Scientist: A tryptophan at the very end of the chain stands out in this site. The target is an HSF-type DNA-binding domain-containing protein from Tetrapoda, and the binder is a nanobody.

The target sequence: MEGASTVVSGFLAKLWALVDDSSTDDVIGWSRNGQSFSILDEQKFAKELLPKYFKHNNLSSFVRQLNMYGFHKVVAVDSGVAAPEKTMTIEFQHSFFKQGEPNLLENIKRKVQSPCFHGHILW

The starting nanobody: QLQLVESGGGLVQAGGSLRLSCTASGSVYKMGWFRQGPGKEREFVAYITVSGGGTYYADSVKGRFTISRDNAKNTLYLQMNSLKSEDTAVYYCAAKRFTLSGIEEVWGKGTRVTVSS

Modelled complex:
Amino acid sequence: MEGASTVVSGFLAKLWALVDDSSTDDVIGWSRNGQSFSILDEQKFAKELLPKYFKHNNLSSFVRQLNMYGFHKVVAVDSGVAAPEKTMTIEFQHSFFKQGEPNLLENIKRKVQSPCFHGHILW
Amino acid sequence: QLQLVESGGGLVQAGGSLRLSCTASGSVYKMGWFRQGPGKEREFVAYITVSGGGTYYADSVKGRFTISRDNAKNTLYLQMNSLKSEDTAVYYCAAKRFTLSGIEEVWGKGTRVTVSS
Repeated sequence: MEGASTVVSGFLAKLWALVDDSSTDDVIGWSRNGQSFSILDEQKFAKELLPKYFKHNNLSSFVRQLNMYGFHKVVAVDSGVAAPEKTMTIEFQHSFFKQGEPNLLENIKRKVQSPCFHGHILW
Repeated sequence: QLQLVESGGGLVQAGGSLRLSCTASGSVYKMGWFRQGPGKEREFVAYITVSGGGTYYADSVKGRFTISRDNAKNTLYLQMNSLKSEDTAVYYCAAKRFTLSGIEEVWGKGTRVTVSS
């Protein structure tokens, strides 16, 4: 009984590719040994990367998309004291978003799902 | 750009075996085999998910073909046993990856398998 979608959204595909791109590691990249990702430079991310790949420049809209897919913001534990804002990076985590495991993205579902017209197993 | 290079095709007698290989030049999350027989449309043969989510086969090849992957070599295999004349086809490797433009699907040039009686 295959009722769940196996299609990875365009948002998630682009997000994975962007996070995994080493040429952007100064702005956005993997953290915690690939178990999460971080935005290290919010202004550069919003001004340069969001318009280029996501067609907007609004960090808050991007964060809302992450929340809709079930990503959780990671709270800094050991670096929250006296750390400059730039070193207090915005970090996000999802159980199925991990470095080296791109196939797991199929398991990430939007919390308020658009109608699932194609919830069958296809290539 | 992602490239897929197939090998292992050839002429084989019915009942025989062949092993196809396909090496990807970059990161992928799915790889699969398709084939196109003479005068026929391309059809699905098998696919495998890179992180071990499963293997999937067309009914016409179940029990005879085995898809597998060596993640360290980024290489996909198709072990074809008990070959029949109707398995004669050009076999194509296909793969999917995530890009900054979305999901990209790439195809190899194909490798010819001819099964003679």

How do they meet?

Colleague: That tryptophan, target W123, is surrounded by binder K30, F34, Y47, A94 and K96, with hydrogen bonds from K96 and E105. The binder's CDR3 loop lays F98 and L100 against a mostly helical surface. Numbering runs sequentially along each chain, with no antibody scheme. All structures and effects on binding come from computational prediction rather than measurement.

Scientist: How does the candidate with Y29->R, S51->M and L100->Y fare?

Colleague: Predicted binding is greatly reduced. In the parent sequence, meaning the best design so far, Y29 rests on target P102 and N103, S51 hydrogen-bonds to target N103, and L100 lies against target A17, L18 and Y53. The candidate cannot be placed reliably, so its contacts offer no explanation.

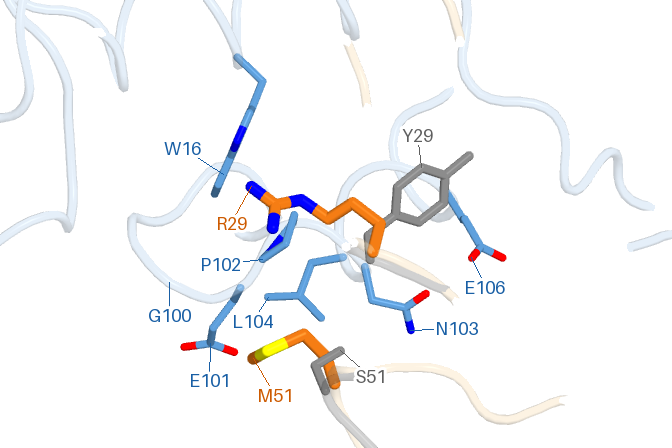
Y29->R and S51->M overlaid on the parent's pose near target P102 and N103, with old side chains gray, new ones orange and target residues blue. Only one of the repeated predictions is pictured each time, with dashes for its possible hydrogen bonds; the text counts only contacts that most of the models share.

Scientist: What about F98->Y and L100->V, both in CDR3?

Colleague: This candidate ranks higher and becomes the parent sequence. Y98 keeps the ring's contacts with target V8, A13, W16, P102 and L105, and adds a hydrogen bond to the P102 backbone. The shorter V100 leaves target A17 and L18, keeps Y53 and meets K52. Tyrosine plausibly suits a hydrophobic patch with a polar rim, though this pair doesn't separate the two effects.

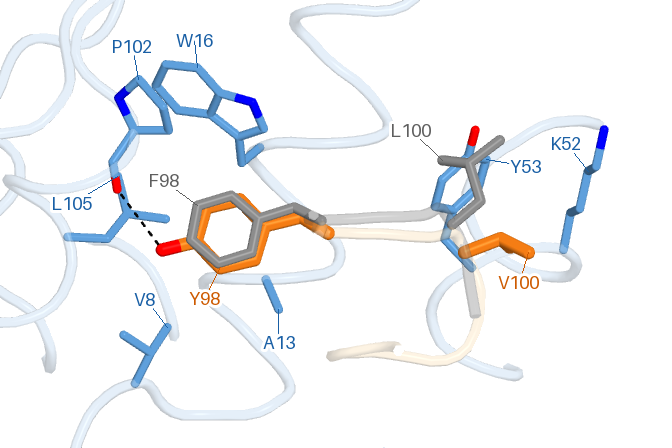
F98->Y and L100->V with target W16, K52, Y53 and P102.

Scientist: And T49->I, in CDR2?

Colleague: It is computed to be unfavorable and is dropped. Threonine only grazes target N103, while isoleucine sits against it. A nonpolar group beside that polar amide may carry a cost, but the contacts don't establish why.

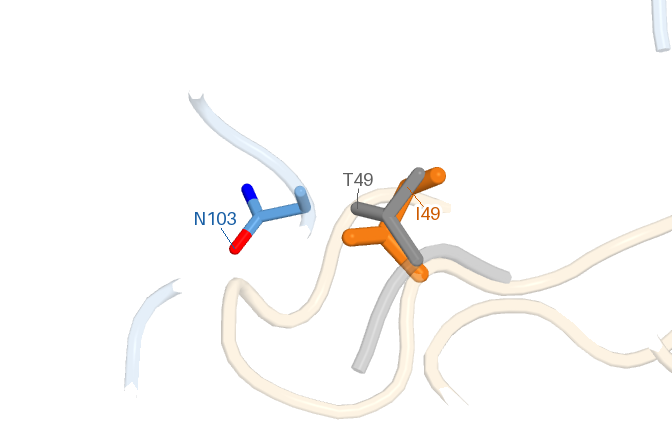
T49->I beside target N103.

Scientist: What if T49->I comes with S51->A and I103->L?

Colleague: Predicted binding is improved, and all three are carried forward. I49 again lies against target N103. A51 gives up serine's hydrogen bonds to that asparagine and only brushes it and target G100, while binder Y29 gains contact with it. In CDR3, L103 trades packing against target V8 for a faint touch on A13. Since I49 alone ranks lower, the gain presumably depends on one or both companions, although their sparser contacts don't explain it.

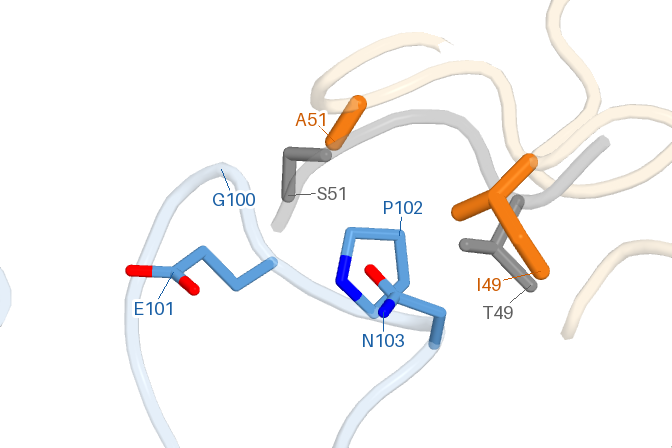
S51->A and T49->I near target G100 and N103.

Scientist: How about I49->S, T99->V and L103->Y?

Colleague: That ranks far lower, with no dependable binding geometry. Serine shortens the side chain facing target N103. Valine removes a hydroxyl near target A13, K14 and A17, and tyrosine adds bulk where L103 skims A13. Any of these could contribute.

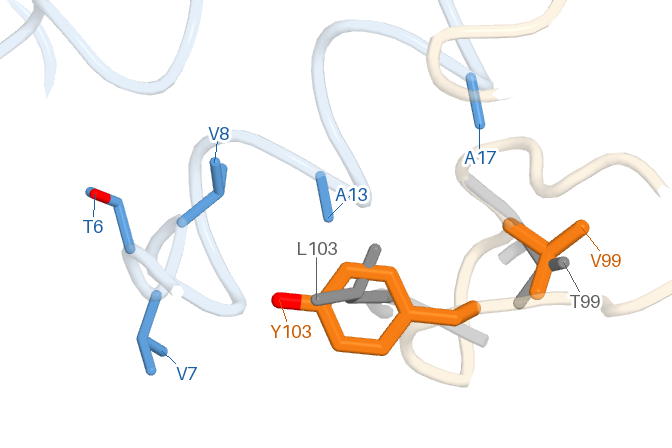
T99->V and L103->Y near target V8, A13 and A17.

Scientist: What does S101->G do in CDR3?

Colleague: It is predicted to be beneficial and joins the parent sequence. Both residues make only glancing contact with target K14, but binder K96 gains a hydrogen bond to target T6. Glycine allows backbone angles that serine disfavors, so it may let the loop settle more comfortably.

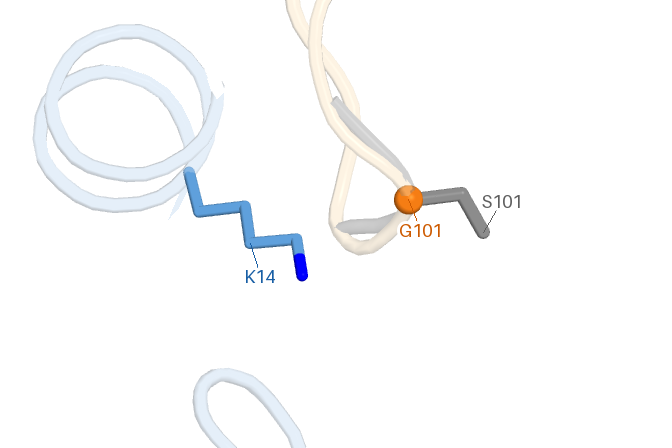
S101->G beside target K14.

Scientist: Take I49->R, Y98->F and V100->F together.

Colleague: They are computed to be strongly unfavorable, and the nanobody's placement becomes uncertain. Arginine puts a long, charged chain where I49 meets target N103. F98 lacks the hydroxyl for the target P102 backbone, and F100 is much larger than the valine against target K52 and Y53. Their individual costs can't be separated here.

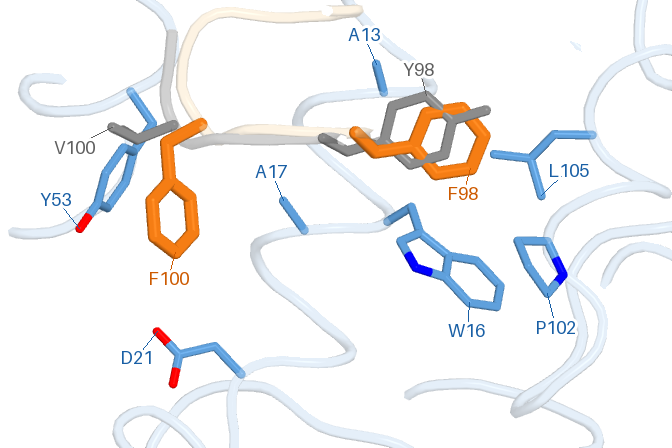
Y98->F and V100->F with target W16, Y53 and P102.

Scientist: And Y98->F with G101->Y and L103->I?

Colleague: Predicted binding is sharply reduced, with no trustworthy arrangement to inspect. Besides removing the Y98 hydroxyl, this candidate replaces the glycine near target K14 with a large ring and restores a beta-branched residue near target A13. The loop may no longer take the same shape.

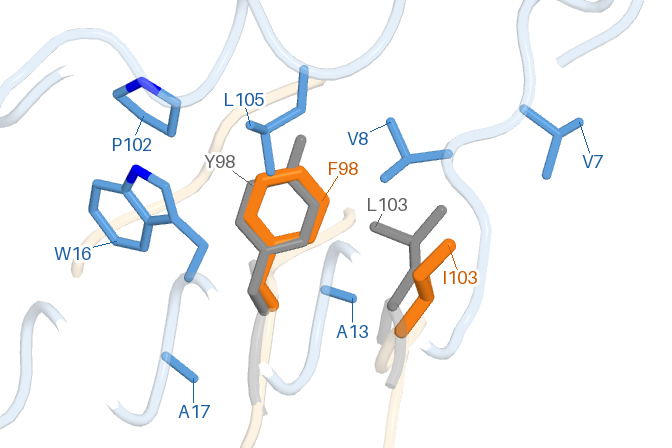
Y98->F and L103->I near target V8, A13 and W16.

Scientist: What happens with G102->E alone?

Colleague: It is predicted to be highly deleterious. Binder G102 lightly touches target A13 and K14, so one might expect glutamate to pair with the lysine, yet no convincing complex emerges. This part of CDR3 probably needs glycine's small size or flexibility.

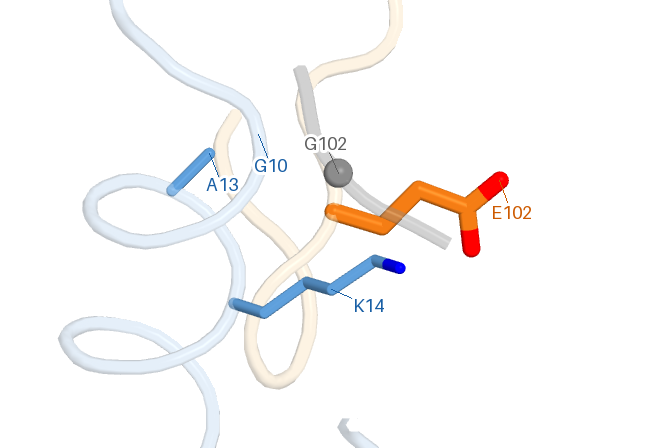
G102->E overlaid on the parent's pose beside target G10, A13 and K14.

Scientist: How do Y29->F, Y47->L and T99->P compare with the parent sequence?

Colleague: They rank far below it, and the new contacts can't be determined. In CDR1, Y29 loses its hydroxyl near target P102 and N103. Framework Y47 lies against target L122 and W123 and hydrogen-bonds to the L122 backbone, a bond that leucine's side chain cannot make. Proline may also constrain CDR3 beside the target helix bearing A13. No single cause is isolated.

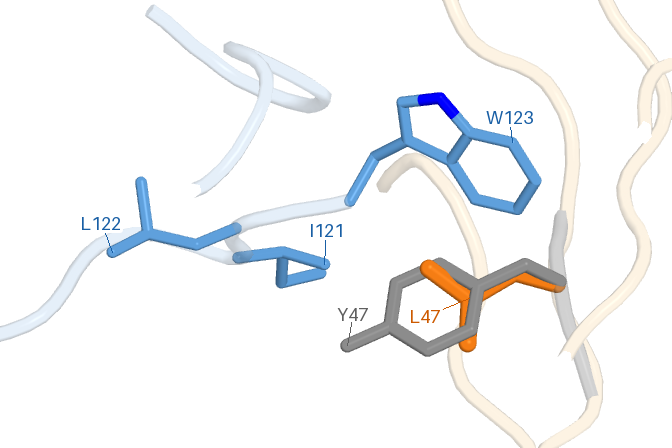
Y47->L overlaid on the parent's pose with target I121, L122 and W123.

Scientist: What about K30->Y, Y56->W and A95->S?

Colleague: The combination is computed to be very unfavorable and has no well-defined position on the target. Binder K30 forms a salt bridge with target E106 while lying against W123, and tyrosine cannot supply that charge. Y56 and A95 only skim target I121 and W123, respectively. That makes the lysine a natural suspect, though enlarging the other two could also matter.

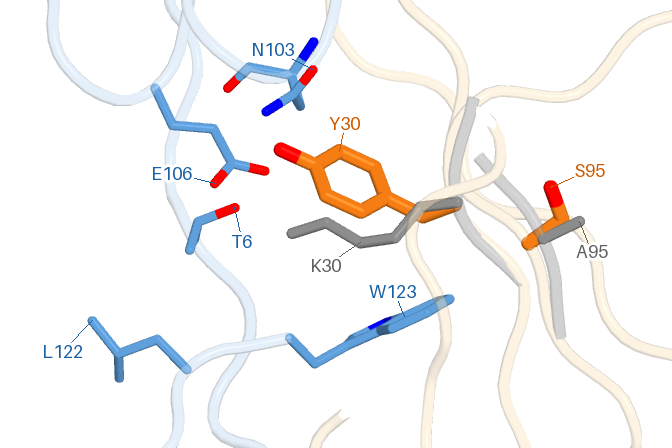
K30->Y and A95->S overlaid on the parent's pose near target E106 and W123.

Scientist: And the pair I49->T and Y98->F?

Colleague: Predicted binding is reduced. T49 still contacts target N103, and F98 covers the same hydrophobic patch, but the hydrogen bond to target P102 disappears. Elsewhere, binder F44 loses contact with target E2 and G3, and Y47 loses its bond to target L122. This fits a useful role for the Y98 hydroxyl without isolating it.

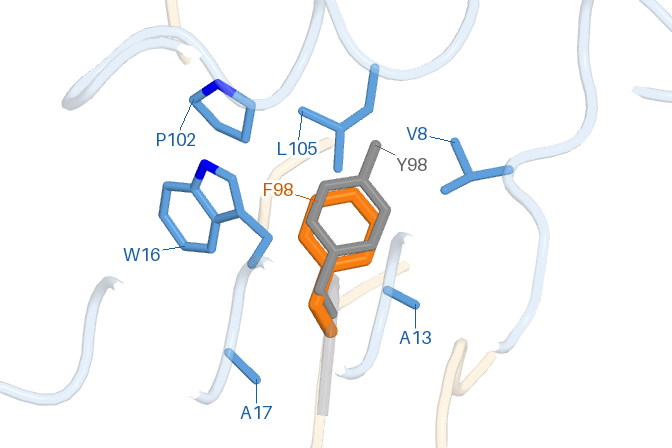
Y98->F among target V8, A13, W16, P102 and L105.

Scientist: Suppose Y98->F comes with L103->S instead.

Colleague: That candidate ranks far lower than the parent sequence and cannot be positioned with confidence. The hydroxyl that bonds to target P102 goes, and a small polar residue replaces the leucine near target A13. The steeper fall suggests that binder L103 matters more than its light contact implies, perhaps by supporting the loop.

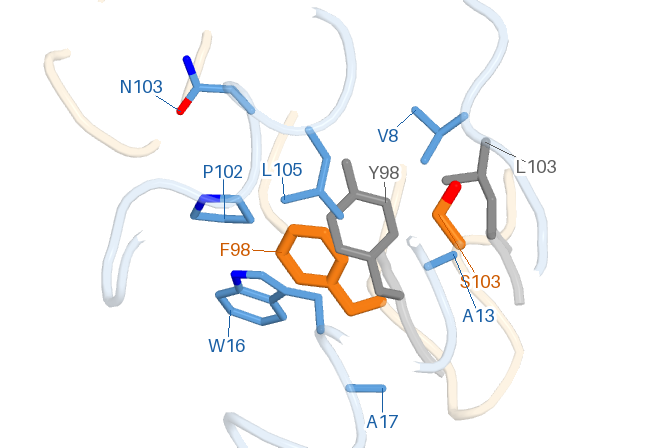
Y98->F and L103->S overlaid on the parent's pose near target A13, W16 and P102.

Scientist: What does K30->N do by itself?

Colleague: Predicted binding is greatly reduced, leaving no reliable model of the complex. Asparagine is neutral, so it cannot form the salt bridge to target E106, and it lacks lysine's long hydrocarbon stem for target W123. Here the effect belongs to binder position 30, probably through charge, reach or both.

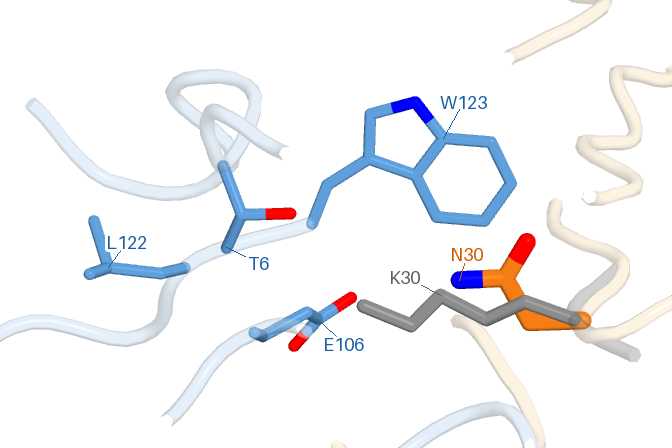
K30->N overlaid on the parent's pose beside target E106 and W123.

Scientist: How about G54->S and V100->L?

Colleague: The pair is predicted to be deleterious. Neither residue at CDR2 position 54 holds a consistent target contact. L100 reaches target A17, L18 and Y53 in place of valine's K52 and Y53. Binder L103 gains contact with target T6, while F44 leaves target E2 and G3. Binder D59 also moves away from the like-charged target E2, evidently without making up the loss. Leucine may shift how the nanobody sits, though an effect of serine on CDR2 remains possible.

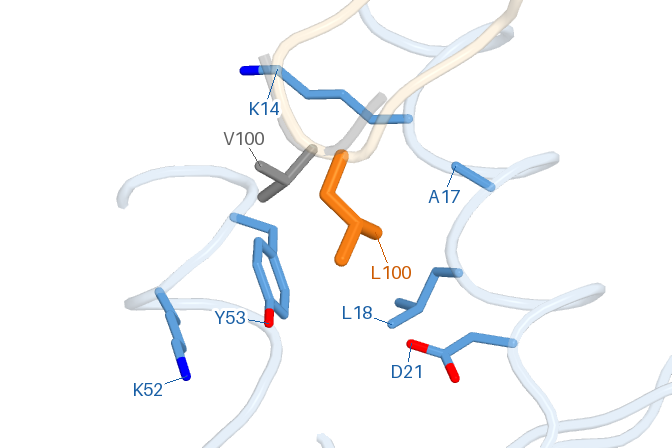
V100->L with target A17, L18, K52 and Y53.

Scientist: And Y29->S, K30->P and G102->A?

Colleague: They are computed to be strongly unfavorable, with the binding geometry unresolved. Serine removes the ring against target P102 and N103, proline removes the partner of target E106 and W123, and alanine adds a methyl near target A13 and K14. The result agrees with the sensitivity of binder positions 30 and 102, but can't apportion the loss.

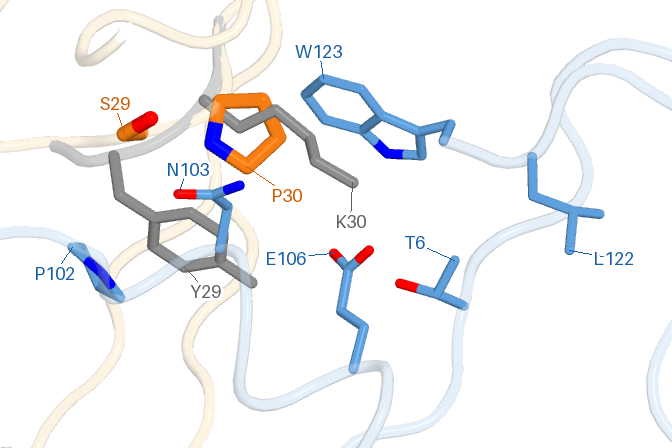
Y29->S and K30->P overlaid on the parent's pose near target P102, N103, E106 and W123.

Scientist: Which design is best overall?

Colleague: The one carrying T49->I, S51->A, F98->Y, L100->V, S101->G and I103->L. It ranks far higher than the start, and its predicted interface is moderately confident.

Its sequence: QLQLVESGGGLVQAGGSLRLSCTASGSVYKMGWFRQGPGKEREFVAYIIVAGGGTYYADSVKGRFTISRDNAKNTLYLQMNSLKSEDTAVYYCAAKRYTVGGLEEVWGKGTRVTVSS

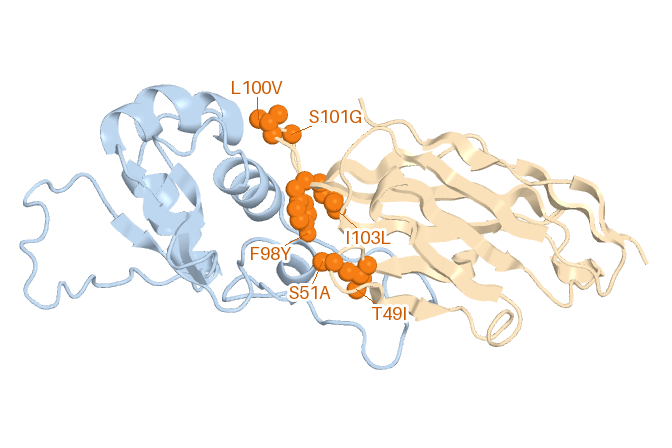
The whole final complex, with the target pale blue, the binder pale orange and side chains that differ from the start as orange spheres.

Scientist: So what does this target want from a binder?

Colleague: The predictions favor enclosing target W123 with binder F34, Y47, A94, K96 and E105, plus a long, positive K30 that also reaches target E106. On the helical surface, they favor tyrosine at binder position 98, which offers both a ring and a hydrogen bond, alongside a compact hydrophobic V100. Glycines are preferred at binder positions 101 and 102. Binder Y29 and I49 cover target N103, though I49 is favored only in company with A51 and L103.

The clearest things to avoid are a short neutral residue at binder position 30 and glutamate at 102, since each is costly alone. Evidence from combined substitutions also argues against removing the Y98 hydroxyl, enlarging V100 or making L103 small and polar.